Engineer: The target is SLV.32, from Streptomyces.

Target sequence: MWLPAPEMRGRLRRAAGFTQAQVAQALGVGRVQVARWETGYADPSGVRRTAYSRLLRELMRQHPEASPTAATT

Starting nanobody, with each chain numbered sequentially: QVQLVESGGGLVQPGGSLRLSCAASGFNMILMTLNWVRQPPGKGLEWVSDIRELLGIKTYVDSVEGRFTIIRDNDKKMVYLQMTSLKTEDTAVYYCAKDLGSRSSASLDHEGQGTQVTVSS

Predicted structure:
Amino acid sequence: MWLPAPEMRGRLRRAAGFTQAQVAQALGVGRVQVARWETGYADPSGVRRTAYSRLLRELMRQHPEASPTAATT
Amino acid sequence: QVQLVESGGGLVQPGGSLRLSCAASGFNMILMTLNWVRQPPGKGLEWVSDIRELLGIKTYVDSVEGRFTIIRDNDKKMVYLQMTSLKTEDTAVYYCAKDLGSRSSASLDHEGQGTQVTVSS
């Protein structure tokens, strides 16, 4: 499952108004693990990667303003 | 604000089927554990089922396992409880409840008025 870059992960979470603890609880991991994913110190694997990818893809759909794809004026 | 509105209840005979609906608004469902709980006549709240969307996990109380199915539609912001092989002991007011990953059903507050299910001959 594809994941956005670590910096995008935190941006999407903040855009949605979620805390790291809320994301962690929904994914069945500790808050520190979410922090490590958002800083690039770790990447999820297995079922956690699938769940995280599903979350981040939905957040990208809900919050296109957090994407680095900018419209040129 | 957060709202959960239940519907779809009614009177059915034993062995019958019914589908309850829960319309959710005012929150982002993607992180939520969504629950069905029920209150039988003269009894307290009883947890029935939950769904953890991101993990793809559905769980049920033993007495309804194999008969009830929880279904979630994030695009429509709906949660359903498909009930089959209904029994008189399934008679209750059914409520939809949300939880941000907490497993403590004793601290869950139902947020809607519920929908009455009556299973009677």

Analyst: The structures and binding effects are all computed, not measured, and could be mistaken.

Engineer: L55F with G56E in the binder: good idea or bad idea for binding?

Analyst: Good idea; predicted affinity rises. Binder L55 touches target L27, while the larger F55 also reaches target A51. G56 has no steady contact, but E56 lies against target R54 and forms a salt bridge. Binder L54 loses its contact with target L27. Added nonpolar contact, charge pairing or both could explain the gain. This mutant becomes the parent sequence.

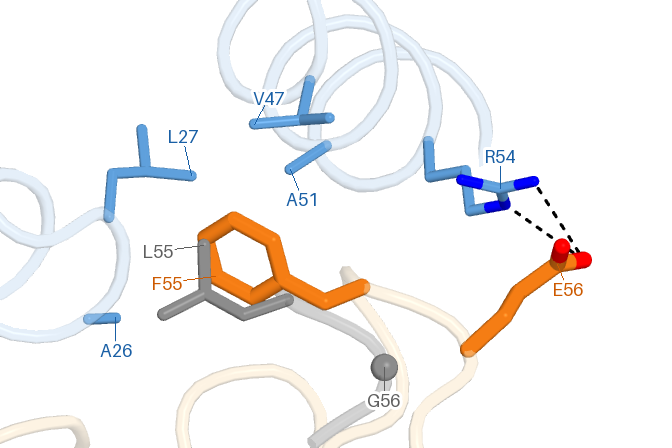
L55F and G56E, with old side chains gray and new ones orange, near target L27, A51 and R54 in blue. Only one of the repeated predictions is pictured each time, with dashes for its possible hydrogen bonds; some don't hold up in repeat predictions, and the text doesn't count them.

Engineer: Is complex formation favoured or disfavoured by F55N?

Analyst: Strongly disfavoured, in the prediction. The ring that rests on target L27 and A51 gives way to a small polar amide, and the binder has no reliable placement. That patch probably needs a hydrophobic partner, and F55 stays.

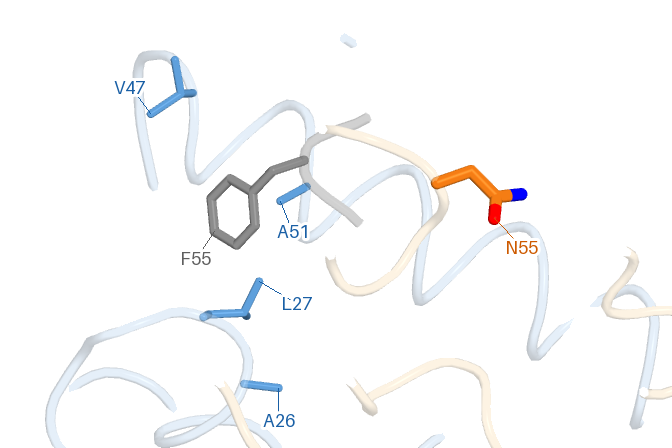
F55N laid onto the parent's pose, near target L27, V47 and A51.

Engineer: State how M32Y alters the interaction with the target.

Analyst: The predicted interaction is enhanced. M32 makes no consistent contact and Y32 only grazes target Q22, but binder L100 now settles against Q22 too. The benefit may be indirect, with tyrosine helping to position the neighbouring loop. M32Y joins the parent sequence.

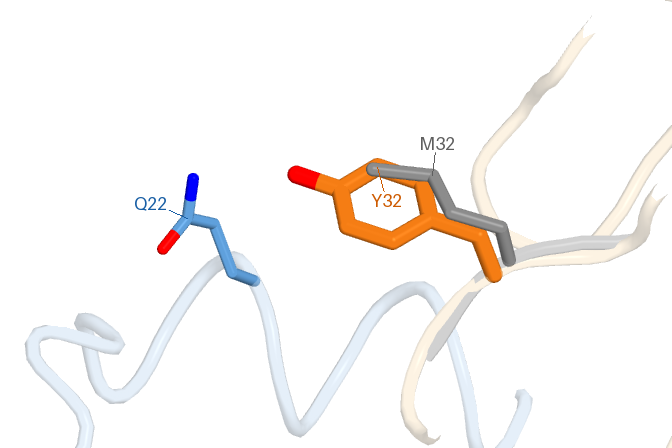
M32Y beside target Q22.

Engineer: Rank the N28D, L31M, L100F mutant against the parent sequence: which binds more strongly?

Analyst: The parent, by a wide predicted margin. Its N28 touches target F18 and hydrogen-bonds to Q62, its L31 nestles among target F18, Q22, V23, A26 and L55, and its L100 meets target Q22 and Q25. The mutant has no dependable bound arrangement, so the blame can't be assigned.

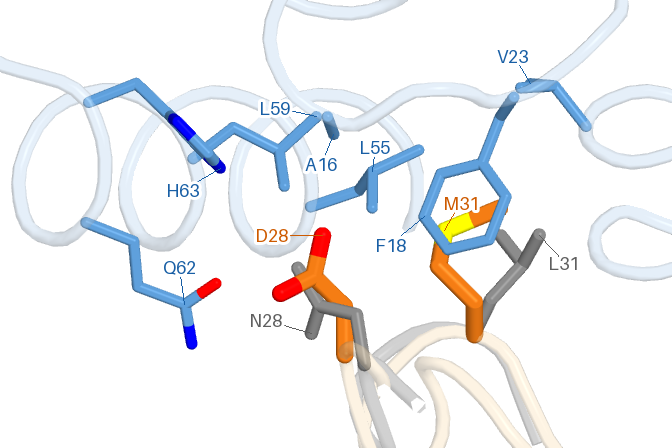
L31M and N28D near target F18, V23, L55 and Q62.

Engineer: Would the L54F mutant outcompete the parent sequence for the target?

Analyst: No, it is expected to lose badly. Binder L54 fits against target A51, R54 and L55, with a backbone hydrogen bond to R54. With phenylalanine, the binding geometry becomes uncertain. Both residues are hydrophobic, so this spot seems to select for leucine's size and shape.

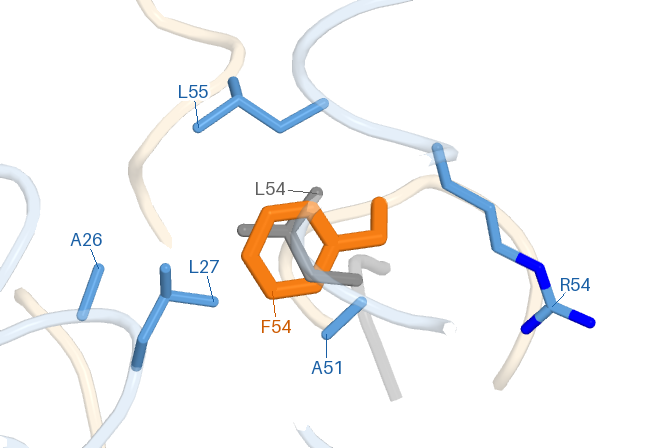
L54F among target L27, A51, R54 and L55.

Engineer: L31V with L54M: good idea or bad idea?

Analyst: Bad idea; predicted binding drops sharply, and no convincing complex emerges. Valine shortens the side chain facing target F18 and V23, while methionine puts a flexible, unbranched chain by target A51 and L55. Either could spoil a close fit, however conservative it looks.

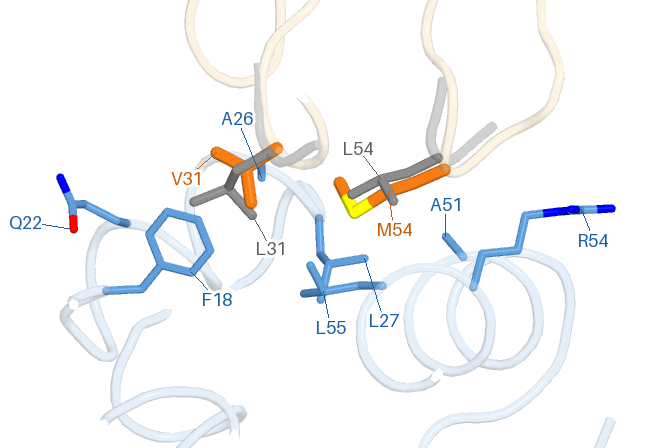
L54M and L31V near target F18, A26, A51 and L55.

Engineer: Do F55Y and L100F together favour or disfavour the complex?

Analyst: They are predicted to disfavour it heavily. Y55 keeps target L27 and A51, adds V47 and hydrogen-bonds to the L27 backbone. F100 retains leucine's contacts with target Q22 and Q25. Binder E53 gains a salt bridge and backbone hydrogen bond to target R54, while binder L31 loses target V23. That loss may matter, but the contacts don't readily explain so large a drop.

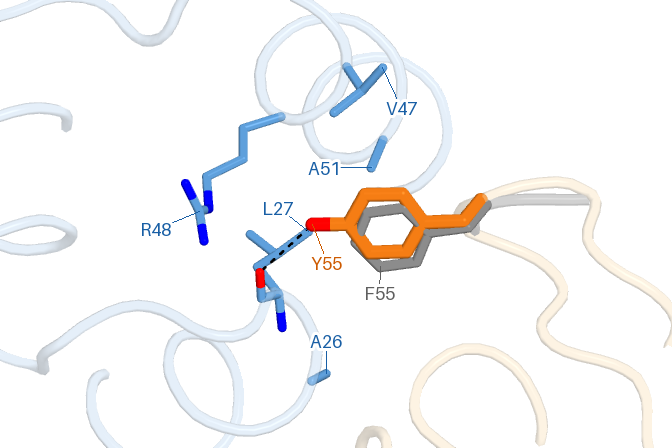
F55Y beside target L27, V47 and A51.

Engineer: How do N28V, L31W and E53Y alter the interaction?

Analyst: It is greatly diminished in the prediction, with no trustworthy pose. Valine cannot reproduce N28's side-chain hydrogen bonding, which may cost the link to target Q62, and tryptophan may crowd L31's place by target F18. Binder E53 only brushes target R54, though its replacement could contribute too.

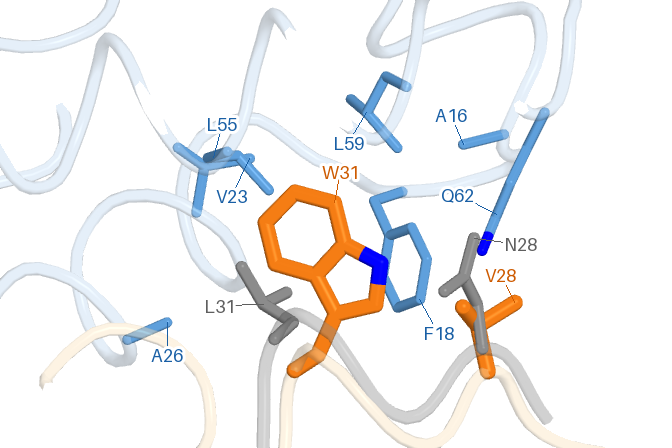
L31W and N28V near target F18, V23, L55 and Q62.

Engineer: Which binds more strongly, the parent sequence or a mutant with L31D, L54W and E56Q?

Analyst: The parent is modelled as far stronger, and the mutant finds no clear position. Aspartate brings charge into L31's largely nonpolar surroundings, tryptophan adds bulk by target A51, and glutamine lacks the charge that pairs E56 with target R54. Any of these could hurt.

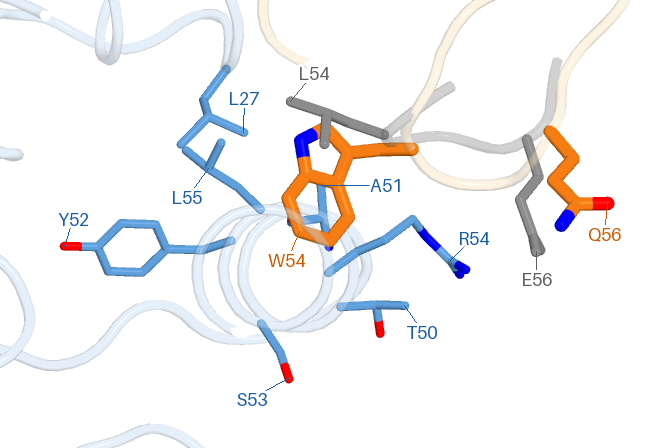
L54W and E56Q laid onto the parent's pose, near target A51, R54 and L55.

Engineer: Would a mutant with N28P, E53N and L54T outcompete the parent sequence?

Analyst: No, it is predicted to fall far behind, and its placement is unresolved. Proline removes the amide facing target Q62, asparagine removes a negative charge near target R54, and threonine offers less nonpolar surface to target A51 and L55. Their effects can't be separated.

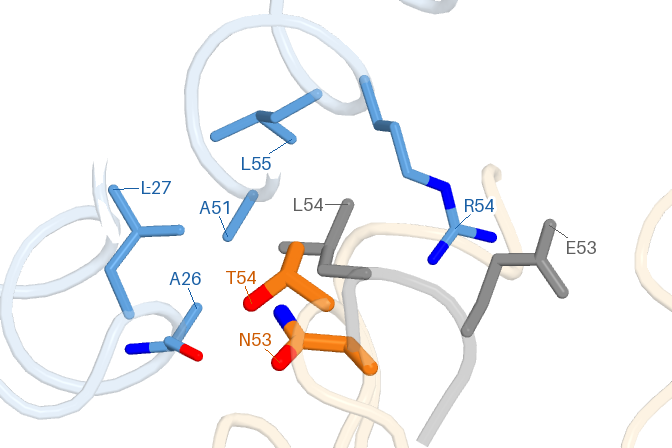
L54T and E53N near target A51, R54 and L55.

Engineer: A106E: good idea or bad idea for binding?

Analyst: Bad idea; computed binding drops. Neither alanine nor glutamate holds a contact with the target here, so the contacts offer no explanation. The parent sequence keeps A106.

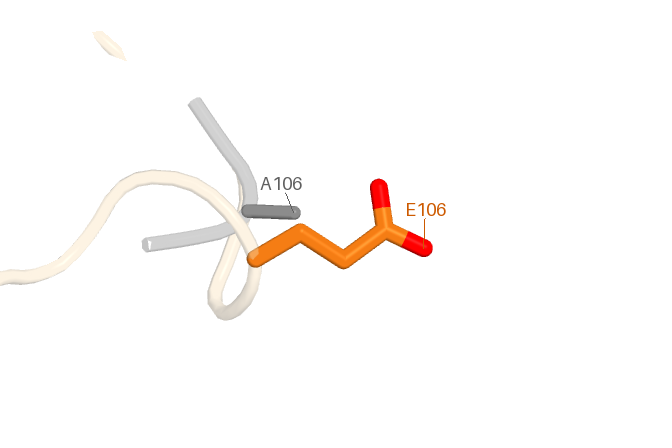
A106E, with no target residue close enough to draw.

Engineer: Is complex formation favoured or disfavoured by I57S, K58I and S105R?

Analyst: Favoured, according to the prediction. None of these positions steadily touches the target before or after. An effect on loop shape or charge distribution is possible, but no single edit can take the credit. All three enter the parent sequence.

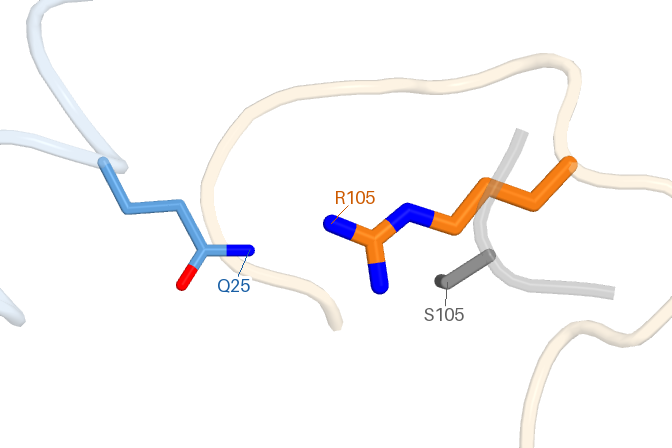
S105R with target Q25.

Engineer: State how E56Y with L100W alters the interaction.

Analyst: The modelled interaction is much diminished. Y56 touches target T50 and R54 and hydrogen-bonds to R54, but E56's salt bridge is gone, and binder E53 forms one instead. W100 meets target Q22 and Q25 as leucine does, while binder L31 loses target V23. The larger rings may shift the binder out of its close fit.

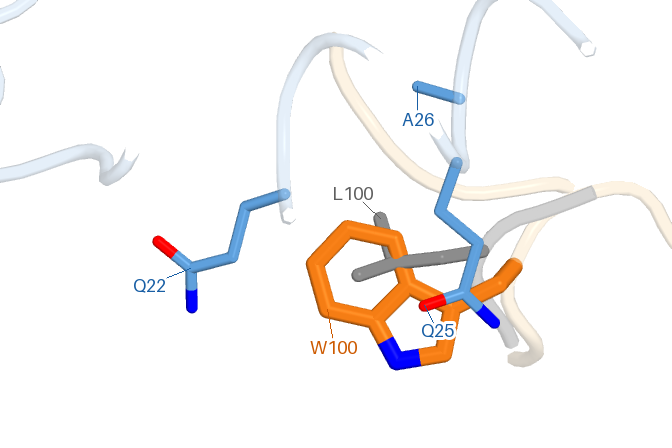
L100W beside target Q22, Q25 and A26.

Engineer: Rank R52K with F55Y against the parent sequence.

Analyst: The parent is predicted to bind more strongly. Binder R52 skims target A26, whereas K52 has no lasting contact. Y55 again adds target V47 and a hydrogen bond to the backbone of target L27. Burying its hydroxyl may cost more than that bond repays, or arginine may support the loop.

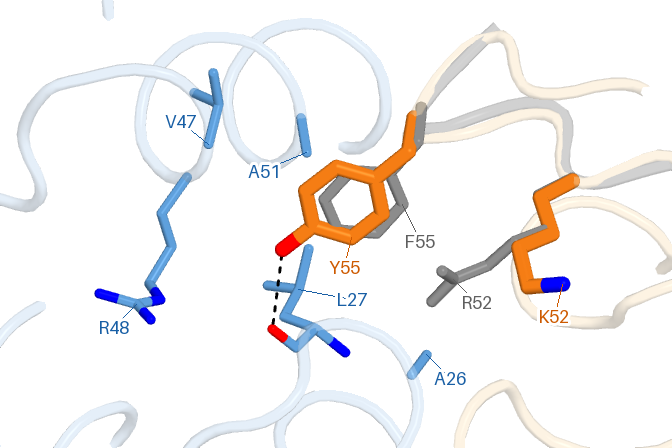
F55Y and R52K near target A26, L27, V47 and A51.

Engineer: Would F55Y with L100Y outcompete the parent sequence?

Analyst: No, the prediction has it losing by a long way. Y55 makes the same additions as before, but Y100 trades leucine's packing against target Q22 and Q25 for a backbone hydrogen bond to Q25. Binder L31 loses target V23, and binder L54 loses target A51. Binder E53 gains a salt bridge to target R54, while binder D75 approaches the like-charged target E58. Lost packing and repulsion plausibly outweigh the new bonds.

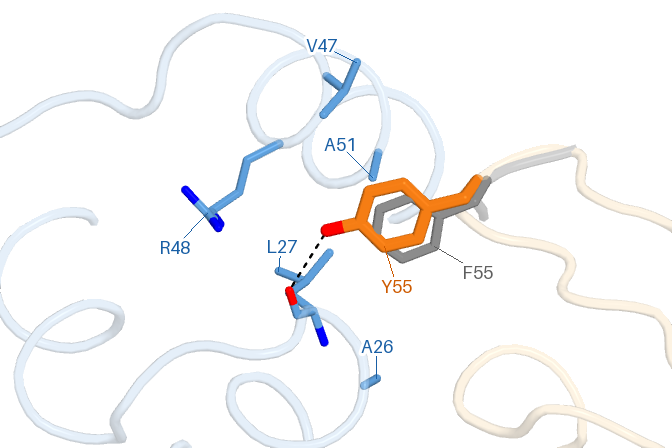
F55Y near target A26, L27, V47 and A51.

Engineer: I30V, L31R and G101R: good idea or bad idea?

Analyst: Bad idea; expected affinity falls steeply, with no well-defined complex. Binder I30 lies against target F18, L55 and E58, and valine would trim that surface. The arginines put bulk and charge into L31's nonpolar site and at G101, which lightly touches target Q25. L31R is a natural suspect, but it isn't isolated.

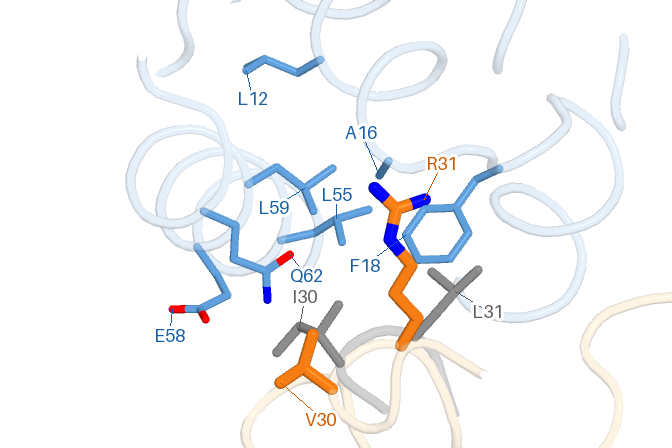
L31R and I30V laid onto the parent's pose, near target F18, L55 and E58.

Engineer: Does S104G favour or disfavour complex formation?

Analyst: Neither; predicted formation is about the same. That fits a position where neither serine nor glycine steadily engages the target. The parent sequence keeps S104.

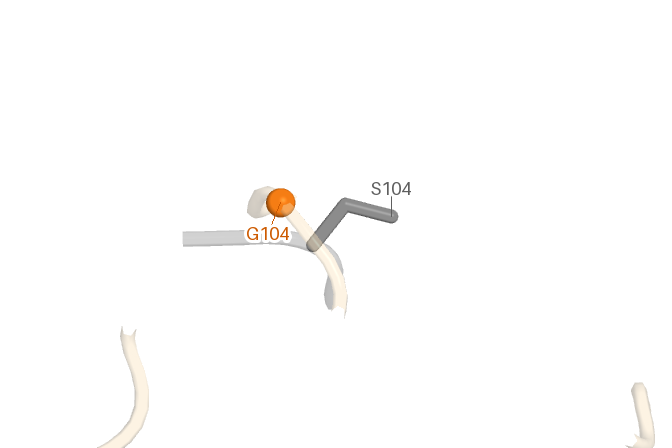
S104G, with no target residue near enough to show.

Engineer: How do N28T, L31F and L100Y alter the interaction?

Analyst: It is sharply diminished, as modelled. T28 keeps target F18 but loses the hydrogen bond to Q62. F31 retains leucine's partners except target Q22. Y100 still touches target Q22 and Q25, and adds a hydrogen bond to the Q22 backbone. Binder L54 gains target A26, but binder I30 loses target F18, suggesting a poorer fit around that ring.

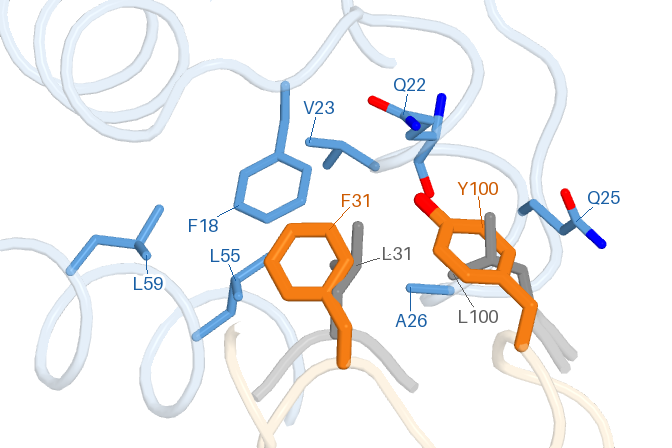
L31F and L100Y among target F18, Q22, Q25 and L55.

Engineer: Which design comes out best overall?

Analyst: The one carrying M32Y, L55F, G56E, I57S, K58I and S105R. It is predicted to bind far better than the start, with moderate confidence in its interface.

Final sequence: QVQLVESGGGLVQPGGSLRLSCAASGFNMILYTLNWVRQPPGKGLEWVSDIRELFESITYVDSVEGRFTIIRDNDKKMVYLQMTSLKTEDTAVYYCAKDLGSRSRASLDHEGQGTQVTVSS

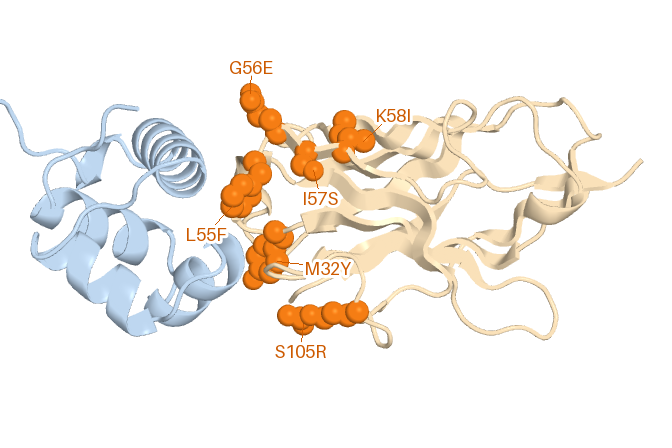
The whole final complex, with the target pale blue, the binder pale orange and side chains that differ from the start as orange spheres.

Engineer: What does this target want from a binder?

Analyst: The predictions favour closely fitted hydrophobic side chains on a mostly helical surface. Binder I30 and L31 cover the patch around target F18 and L55, binder L54 and F55 cover target A51 and its neighbours, and binder L100 lies against target Q22 and Q25. Single edits support leucine over phenylalanine at binder position 54, and phenylalanine over asparagine at 55. The case for I30, L31 and L100 rests on contacts and combined edits.

Polar partners surround that core: binder N28 hydrogen-bonds to target Q62, and the binder's acidic E56 and D75 pair with target R54 and R61, respectively. Binder Y32 is favoured too, as are S57, I58 and R105 as a group, despite little direct contact.

The predictions argue against glutamate at binder position 106, and against mutants that resize or add polarity to its L31 or L54, put an aromatic ring at 100, or carry tyrosine at 55. Extra hydrogen bonds do not appear to make up for a disturbed hydrophobic fit.